Client: The target is the Mu-like prophage protein gp36 from Alphaproteobacteria, or possibly one domain of it: MDYATLDDLIERAGQDEILMVADRDGDGVADPDVVAKAIADAASAIDGYLAVRYRLPLAVVPSQVNGWAVSIARYHLHRDGAPDHVVRDWKAANADLEKVSSGRIRLPLPSGDDPASSKSGDVGITGPEPAFSKDRLEGWL

The starting design is an 85-residue minibinder: SNMTFEDWLELLRRLLNKFGFNFAREDIEALLRVVEEPPSEEFERRLAEVVEKVLKKYGMEHRFRLLRKLLRYFRRRYLRYKASQ

The predicted pose of the binder on its target:
């Protein structure tokens, strides 16, 4: 699942920065493939930490998870090197996510998503690939 | 093994949501129908018309260029998939 949107990135970083890092063809509009990949890479990183203690997908996205996703996606958008404050926020997000995976931070979720309940489900198991499945197409967006 | 209309609709809905577009099913269907059109000289005109109509419904006319670019991106991937079948 995605934990952030383009609007969240613009709210944090401002339109000018987002265009500077995401408008690679120069038409004044952020490139969909650049933005989608940065958001997807952030979601993949966050899923890795959350899956240790939580059933995925989450029923709702807590504001903390959204904030971490924005920091991580922003970092990925700066492919040629991020400014110091973007790197600092990225490092802080990873440190907080490590605390989530170790149980030092507990996400404020509905009771159905608590750590004990989340660990009983299947997570990310890939089925047979003899025929095309729509789960595989989600990966190319 | 072929993707159904419902499969494409769900993929488009998810992509739109990622970019801040939370549209009703009927509006996503209208966008998808244009995305699925065979190449033609009138494609860009019809795309612009549907994008303008949907954005006006949601008060998002200022996002015309973003939505149009997003739908061109989705269409490019749709056409590549269809060509590979």

What site does it occupy?

Consultant: The target offers a hydrophobic patch of Leu6, Pro32, Val35 and Ala36, an acidic loop carrying Asp25, Asp27 and Asp31, and a C-terminal stretch around Trp140. The binder meets these mainly with helices 1 and 4. All structures, and all verdicts on whether a mutation helps, hurts or leaves binding alone, are computed rather than measured.

Client: Which way does affinity move with glutamate in place of the binder's Arg77?

Consultant: Sharply upward in the prediction, so this design becomes the incumbent, the one that further mutations build on. Arg77, in helix 4, lies against the target's Trp140 and hydrogen-bonds to its backbone. Glutamate keeps the packing and gives up the hydrogen bond, so the contacts alone don't explain the gain.

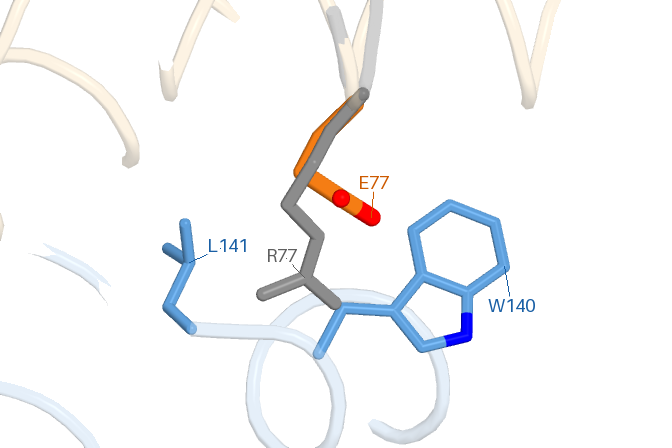
Glutamate in place of Arg77 near the target's Trp140 and Leu141, with the old side chain gray, the new one orange and target residues blue. Dashes in these pictures mark polar contacts in a single prediction; only those that persist from model to model count as bonds in the text.

Client: Would you keep or drop a design with glutamine in place of Glu10 and asparagine in place of Tyr73?

Consultant: Drop it; predicted binding suffers. Position 10, in helix 1, has no lasting contact either way. Tyr73, in helix 4, rests on the target's Pro32 and Asp33 and hydrogen-bonds to the Trp140 backbone, whereas asparagine only packs against Trp140. The binder gains contacts along the target's C-terminal stretch, but its Leu66 leaves the target's Leu6. Losing the ring over Pro32 is a plausible cause, though the mutations aren't separated.

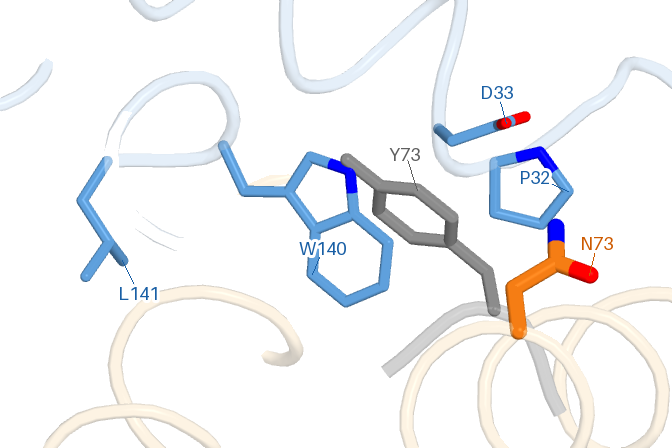
Asparagine in place of Tyr73, with the target's Pro32, Asp33 and Trp140.

Client: Would leucine in place of Glu10 be a step backward?

Consultant: No, the prediction is more like standing still, and the incumbent stays. Neither side chain engages the target steadily, which may be why trading a charge for a hydrocarbon matters so little.

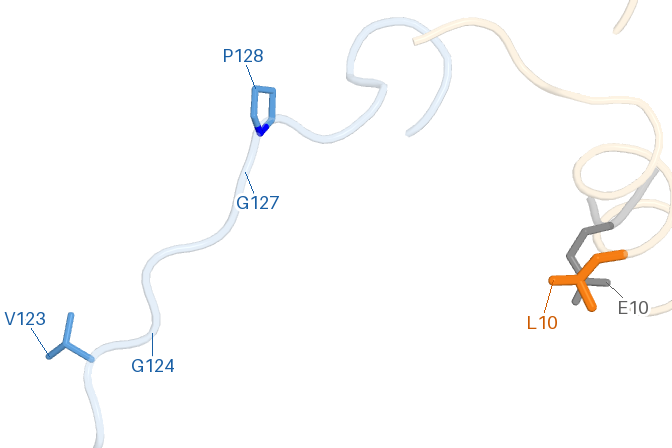
Leucine in place of Glu10, with the target's Val123 and Pro128.

Client: Is binding diminished with leucine in place of the binder's Asp7?

Consultant: No, it is predicted to be undiminished. The binder settles differently, but neither residue at this helix 1 position holds on to the target. Aspartate stays.

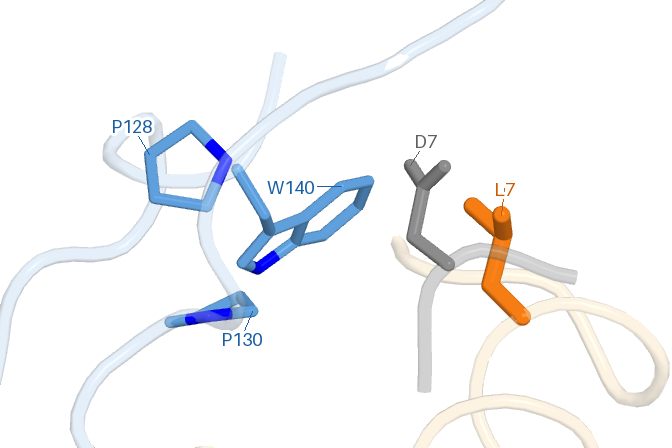
Leucine in place of the binder's Asp7, with the target's Pro128, Pro130 and Trp140.

Client: With histidine in place of Phe19 and tryptophan in place of Arg63, is the design tighter or looser than the incumbent?

Consultant: Far looser, as computed, so neither is kept. Phe19, in helix 1, covers the target's Leu6, Pro32, Val35 and Ala36, while Arg63, in a binder loop, forms a salt bridge with the target's Asp7. The variant can't be placed reliably, so its contacts are unknown. A polar histidine probably suits that patch poorly, and tryptophan can't form the salt bridge, but either mutation could be responsible.

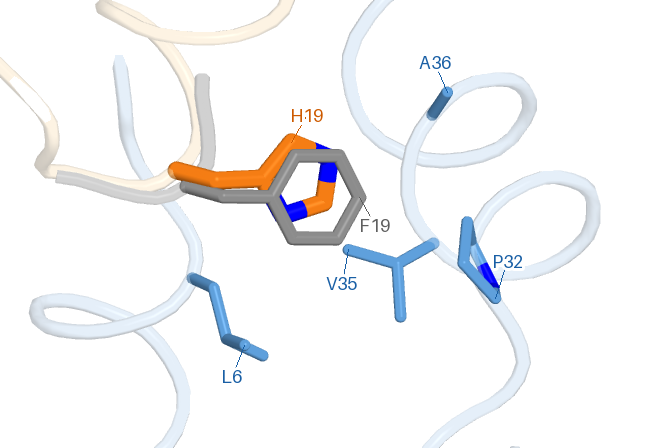
Histidine in place of Phe19, laid onto the earlier design's pose, with the target's Leu6, Pro32, Val35 and Ala36.

Client: Where does affinity go with glutamine in place of Tyr81?

Consultant: Nowhere; the predicted affinity stays put, and so does tyrosine. This helix 4 ring leans on the target's Ser133, while glutamine only grazes the target's Arg136 and Leu137. That suggests a peripheral contact of little value.

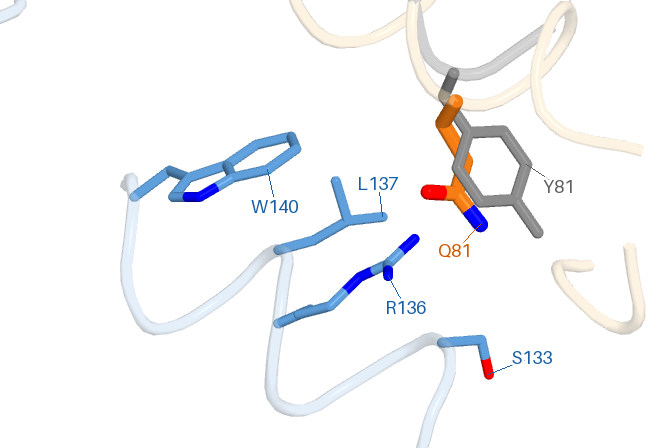
Glutamine in place of Tyr81, with the target's Ser133, Arg136 and Leu137.

Client: Keep or drop phenylalanine in place of Leu66?

Consultant: Drop it; modelled binding suffers badly. Leu66, in helix 4, nestles against the target's Leu6 and Val29, and with phenylalanine no trustworthy arrangement emerges. Both residues are hydrophobic, so the likely trouble is the size and shape of the rigid ring.

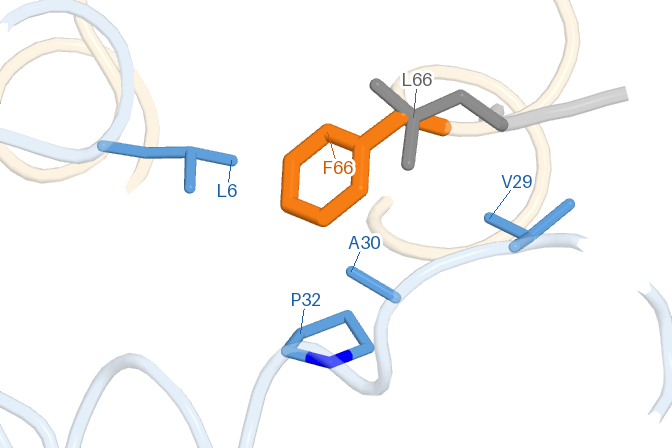
Phenylalanine in place of Leu66, with the target's Leu6, Val29 and Pro32.

Client: Would tyrosine in place of Phe19 set the binder back?

Consultant: Yes, predicted binding worsens greatly, and phenylalanine stays. Its fit against the target's hydrophobic patch gives way to an uncertain placement. Tyrosine adds only a hydroxyl, so the patch seems to have little room or no partner for a polar group. That would fit the histidine design too.

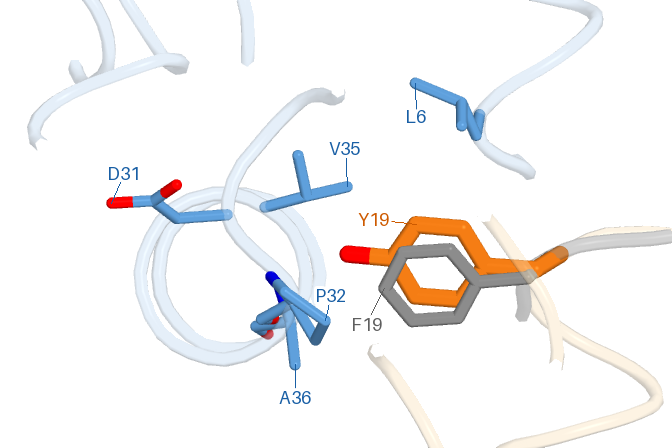
Tyrosine in place of Phe19, laid onto the earlier design's pose, with the target's Leu6, Pro32, Val35 and Ala36.

Client: Does isoleucine in place of Lys18 diminish binding?

Consultant: No, it enhances predicted binding, and this becomes the incumbent. Lys18, in helix 1, touches the target's Asp2, Ala36 and Ile39 and forms a salt bridge with Asp2. Isoleucine still touches Asp2 and Ile39 and keeps the backbone-to-backbone hydrogen bond with the target's Leu6. The binder shifts, and its Arg14 takes over the salt bridge. A branched hydrophobe may suit Ile39 better while a neighbor supplies the charge.

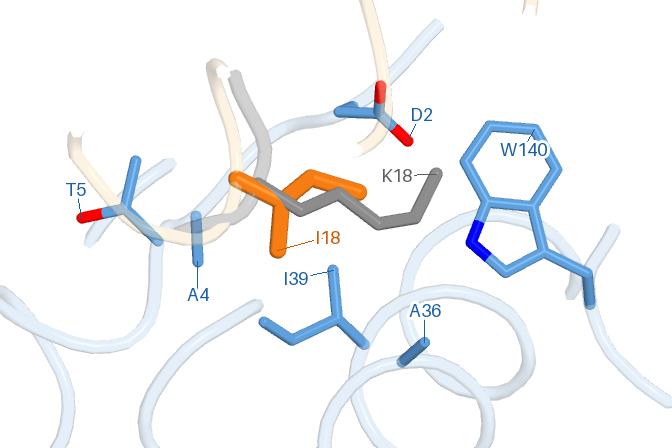
Isoleucine in place of Lys18, with the target's Asp2, Ala36 and Ile39.

Client: Is the binder tighter or looser with phenylalanine in place of Tyr73?

Consultant: Neither; computed affinity roughly matches the incumbent's, so tyrosine remains. Although the binder moves, either ring lies on the target's Pro32 and Asp33. The hydroxyl appears dispensable, and the earlier asparagine design hints that the ring is what counts.

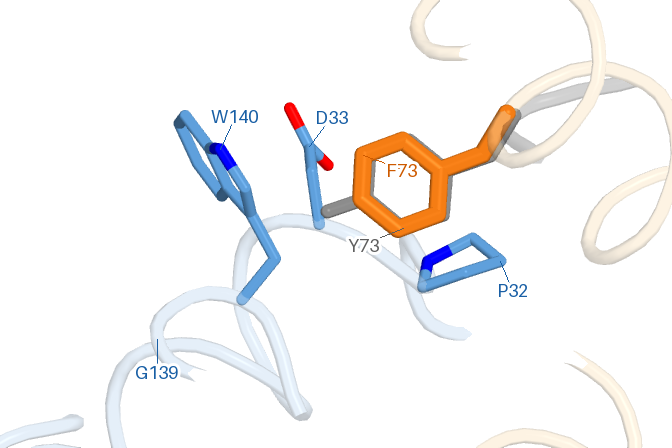
Phenylalanine in place of Tyr73, with the target's Pro32 and Asp33.

Client: Which direction does affinity take with arginine in place of both Trp8 and Glu77?

Consultant: Steeply downward, by prediction, and both are rejected. Neither position has a stable contact in the incumbent, nor does the new Arg8 in helix 1. Arg77 packs against the target's Trp140 and Leu141 and hydrogen-bonds to their backbones, while the binder's Met3 reaches Trp140 and its Asp7 pairs with the target's Arg136. These added contacts don't explain the loss. It agrees with the earlier preference for glutamate at 77, though removing Trp8 may contribute.

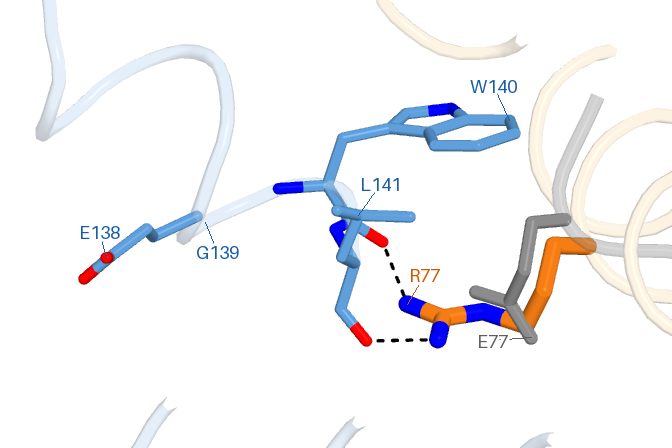
Arginine in place of Glu77, with the target's Trp140 and Leu141.

Client: Would you keep isoleucine in place of Leu70, or drop it?

Consultant: Either would do; expected binding doesn't shift, and leucine is retained. Both isomers reach the target's Pro32 from helix 4, so this contact apparently tolerates different branching.

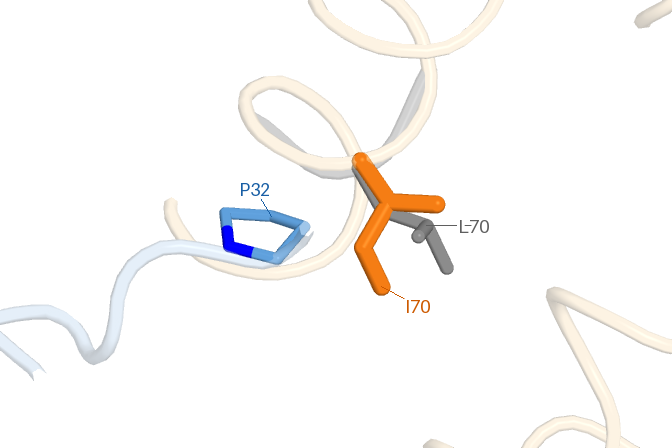
Isoleucine in place of Leu70, with the target's Pro32.

Client: Is aspartate in place of the binder's Asn2 a step backward?

Consultant: No, the prediction shows no real movement, so asparagine stays. Neither residue in this N-terminal loop keeps in touch with the target, and the added charge presumably has little to act on.

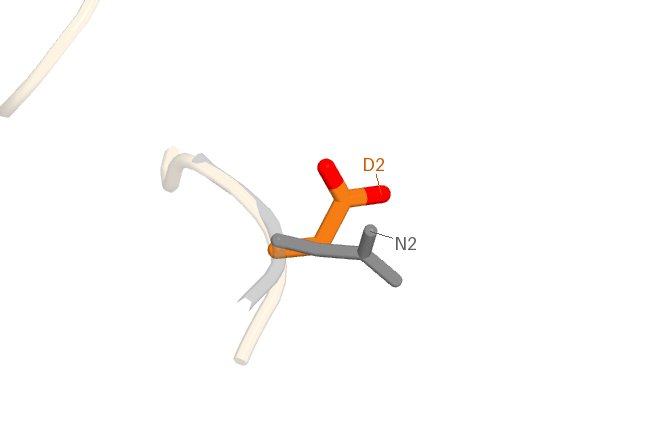
Aspartate in place of Asn2, with the old binder laid onto the new pose and no target residue close enough to draw.

Client: On the present incumbent, is binding diminished by leucine in place of Glu10?

Consultant: No, modelled binding holds level. The binder repositions, but position 10 again finds no steady partner with either side chain. Glutamate remains.

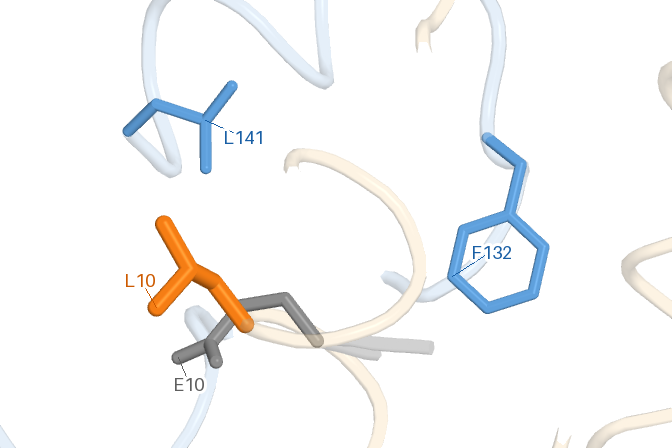
Leucine in place of Glu10, with the target's Phe132 and Leu141.

Client: Tighter or looser with glutamate in place of the binder's Asp7?

Consultant: Neither; predicted affinity is about the same, and the incumbent stands. Glutamate carries the same charge one carbon farther out and, like aspartate, forms no persistent contact.

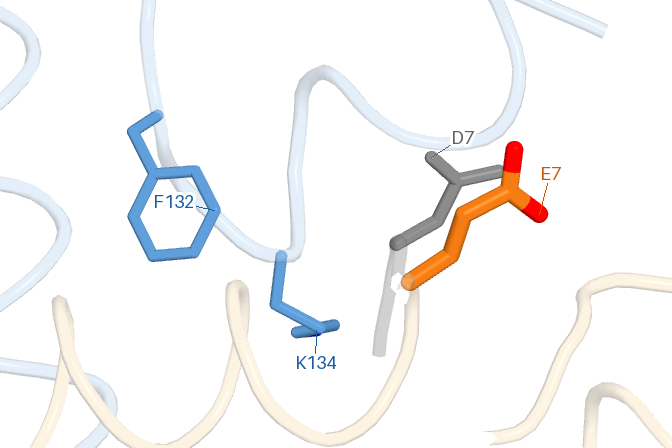
Glutamate in place of the binder's Asp7, with the target's Phe132 and Lys134.

Client: How does affinity move with tryptophan in place of Glu10 and valine in place of Lys69?

Consultant: Far downward in the prediction, so neither carries forward. Glu10 has no regular partner, but Lys69, in helix 4, forms salt bridges with the target's Asp25, Asp27 and Asp31. It also hydrogen-bonds to the backbone of the target's Val29 and lies along Pro32. The variant has no dependable placement. Short, uncharged valine can't satisfy that acidic loop, which is the likelier cause, although the tryptophan can't be excluded.

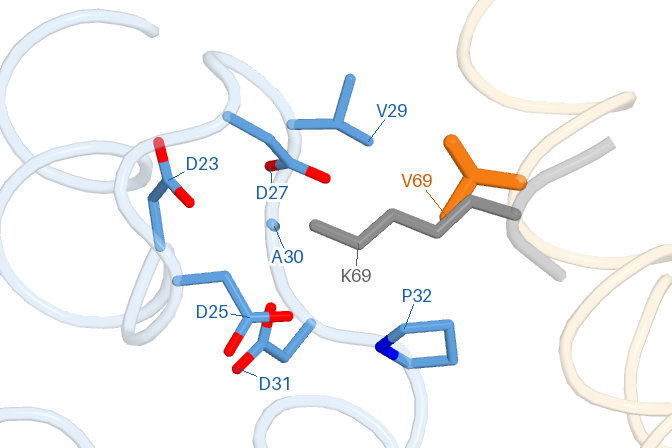
Valine in place of Lys69, with the target's Asp25, Asp27, Val29 and Asp31.

Client: Keep or drop valine in place of Ile18 together with glutamate in place of Arg76?

Consultant: It makes little difference to computed binding, so the incumbent stays. Valine preserves the packing against the target's Asp2 and Ile39 and the backbone bond to its Leu6. In helix 4, glutamate loses Arg76's salt bridge to the target's Asp33 and finds no replacement. The binder shifts, bringing its Tyr81 onto the target's Phe132. Both mutations may be harmless, or their effects may cancel.

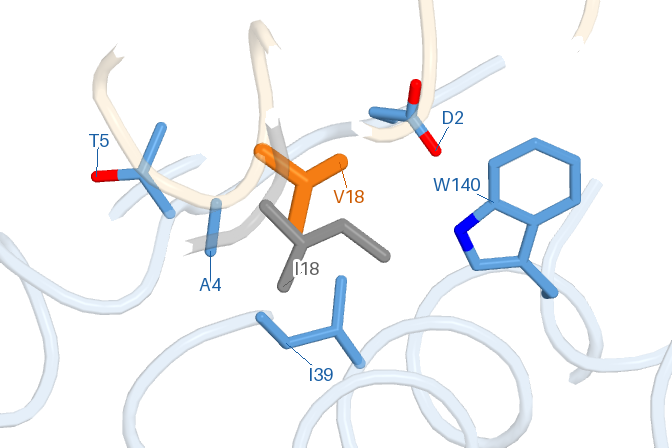
Valine in place of Ile18, with the target's Asp2 and Ile39.

Client: Would alanine in place of Leu11 with asparagine in place of Gly20 be a step backward?

Consultant: No, a predicted step forward, making this the incumbent. Leu11, in helix 1, packs against the target's Phe132 and Trp140, whereas alanine only brushes its Leu137. In the following binder loop, Gly20 scarcely reaches the target's Asp7. Asparagine sits against the target's Thr5 and Asp7, hydrogen-bonding to Thr5 and the Asp7 backbone, though the binder's Arg63 loses its salt bridge to that aspartate. The new hydrogen bonds plausibly help, but neither mutation can be credited alone.

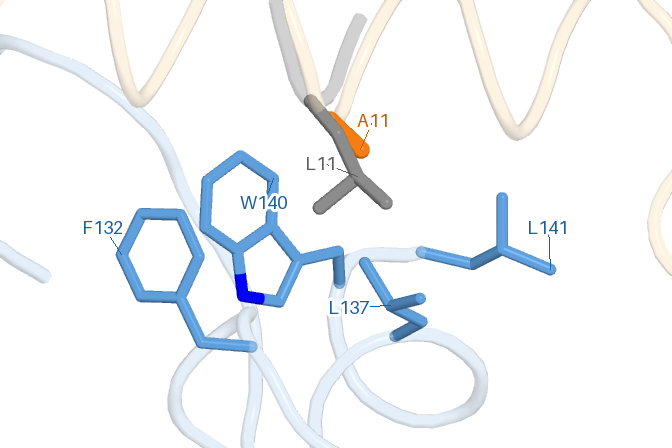
Alanine in place of Leu11, with the target's Phe132, Leu137 and Trp140.

Client: Which design is best overall?

Consultant: That one, carrying Ala11, Ile18, Asn20 and Glu77. It is predicted to bind far better than the start, and its interface is modelled with confidence. Its sequence is: SNMTFEDWLEALRRLLNIFNFNFAREDIEALLRVVEEPPSEEFERRLAEVVEKVLKKYGMEHRFRLLRKLLRYFRREYLRYKASQ

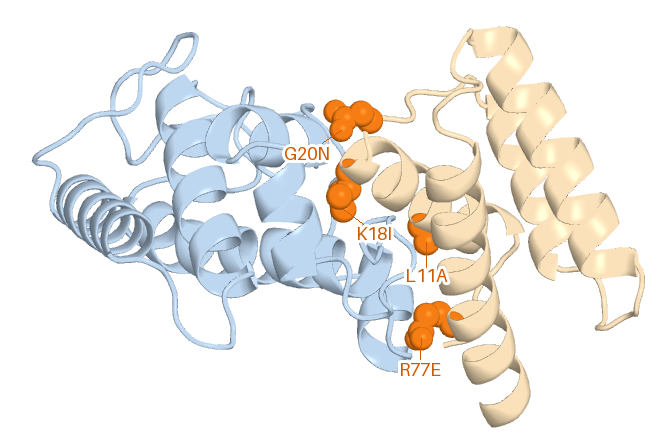
The whole final complex, with the target pale blue, the binder pale orange and side chains that differ from the start as orange spheres.

Client: So what does this target want from a binder?

Consultant: The predictions favor closely fitted hydrophobes beside a well-placed positive charge. On the binder, that means phenylalanine at 19 for the hydrophobic patch, leucine at 66 against the target's Val29, and apparently lysine at 69 for the acidic loop. The target's Pro32 accepts leucine or isoleucine at 70, and tyrosine or phenylalanine at 73.

They also favor a branched hydrophobe at 18, with the binder's Arg14 pairing with the target's Asp2, as well as glutamate at 77 and the combination of alanine at 11 with asparagine at 20. Binder positions 2, 7, 10 and 81 look indifferent to the single mutations tried.

They argue against a polar ring at 19, a bulky ring at 66 and arginine at 77, despite its extra contacts. Less certainly, since those mutations come paired with others, they discourage removing the ring at 73 or the charge at 69.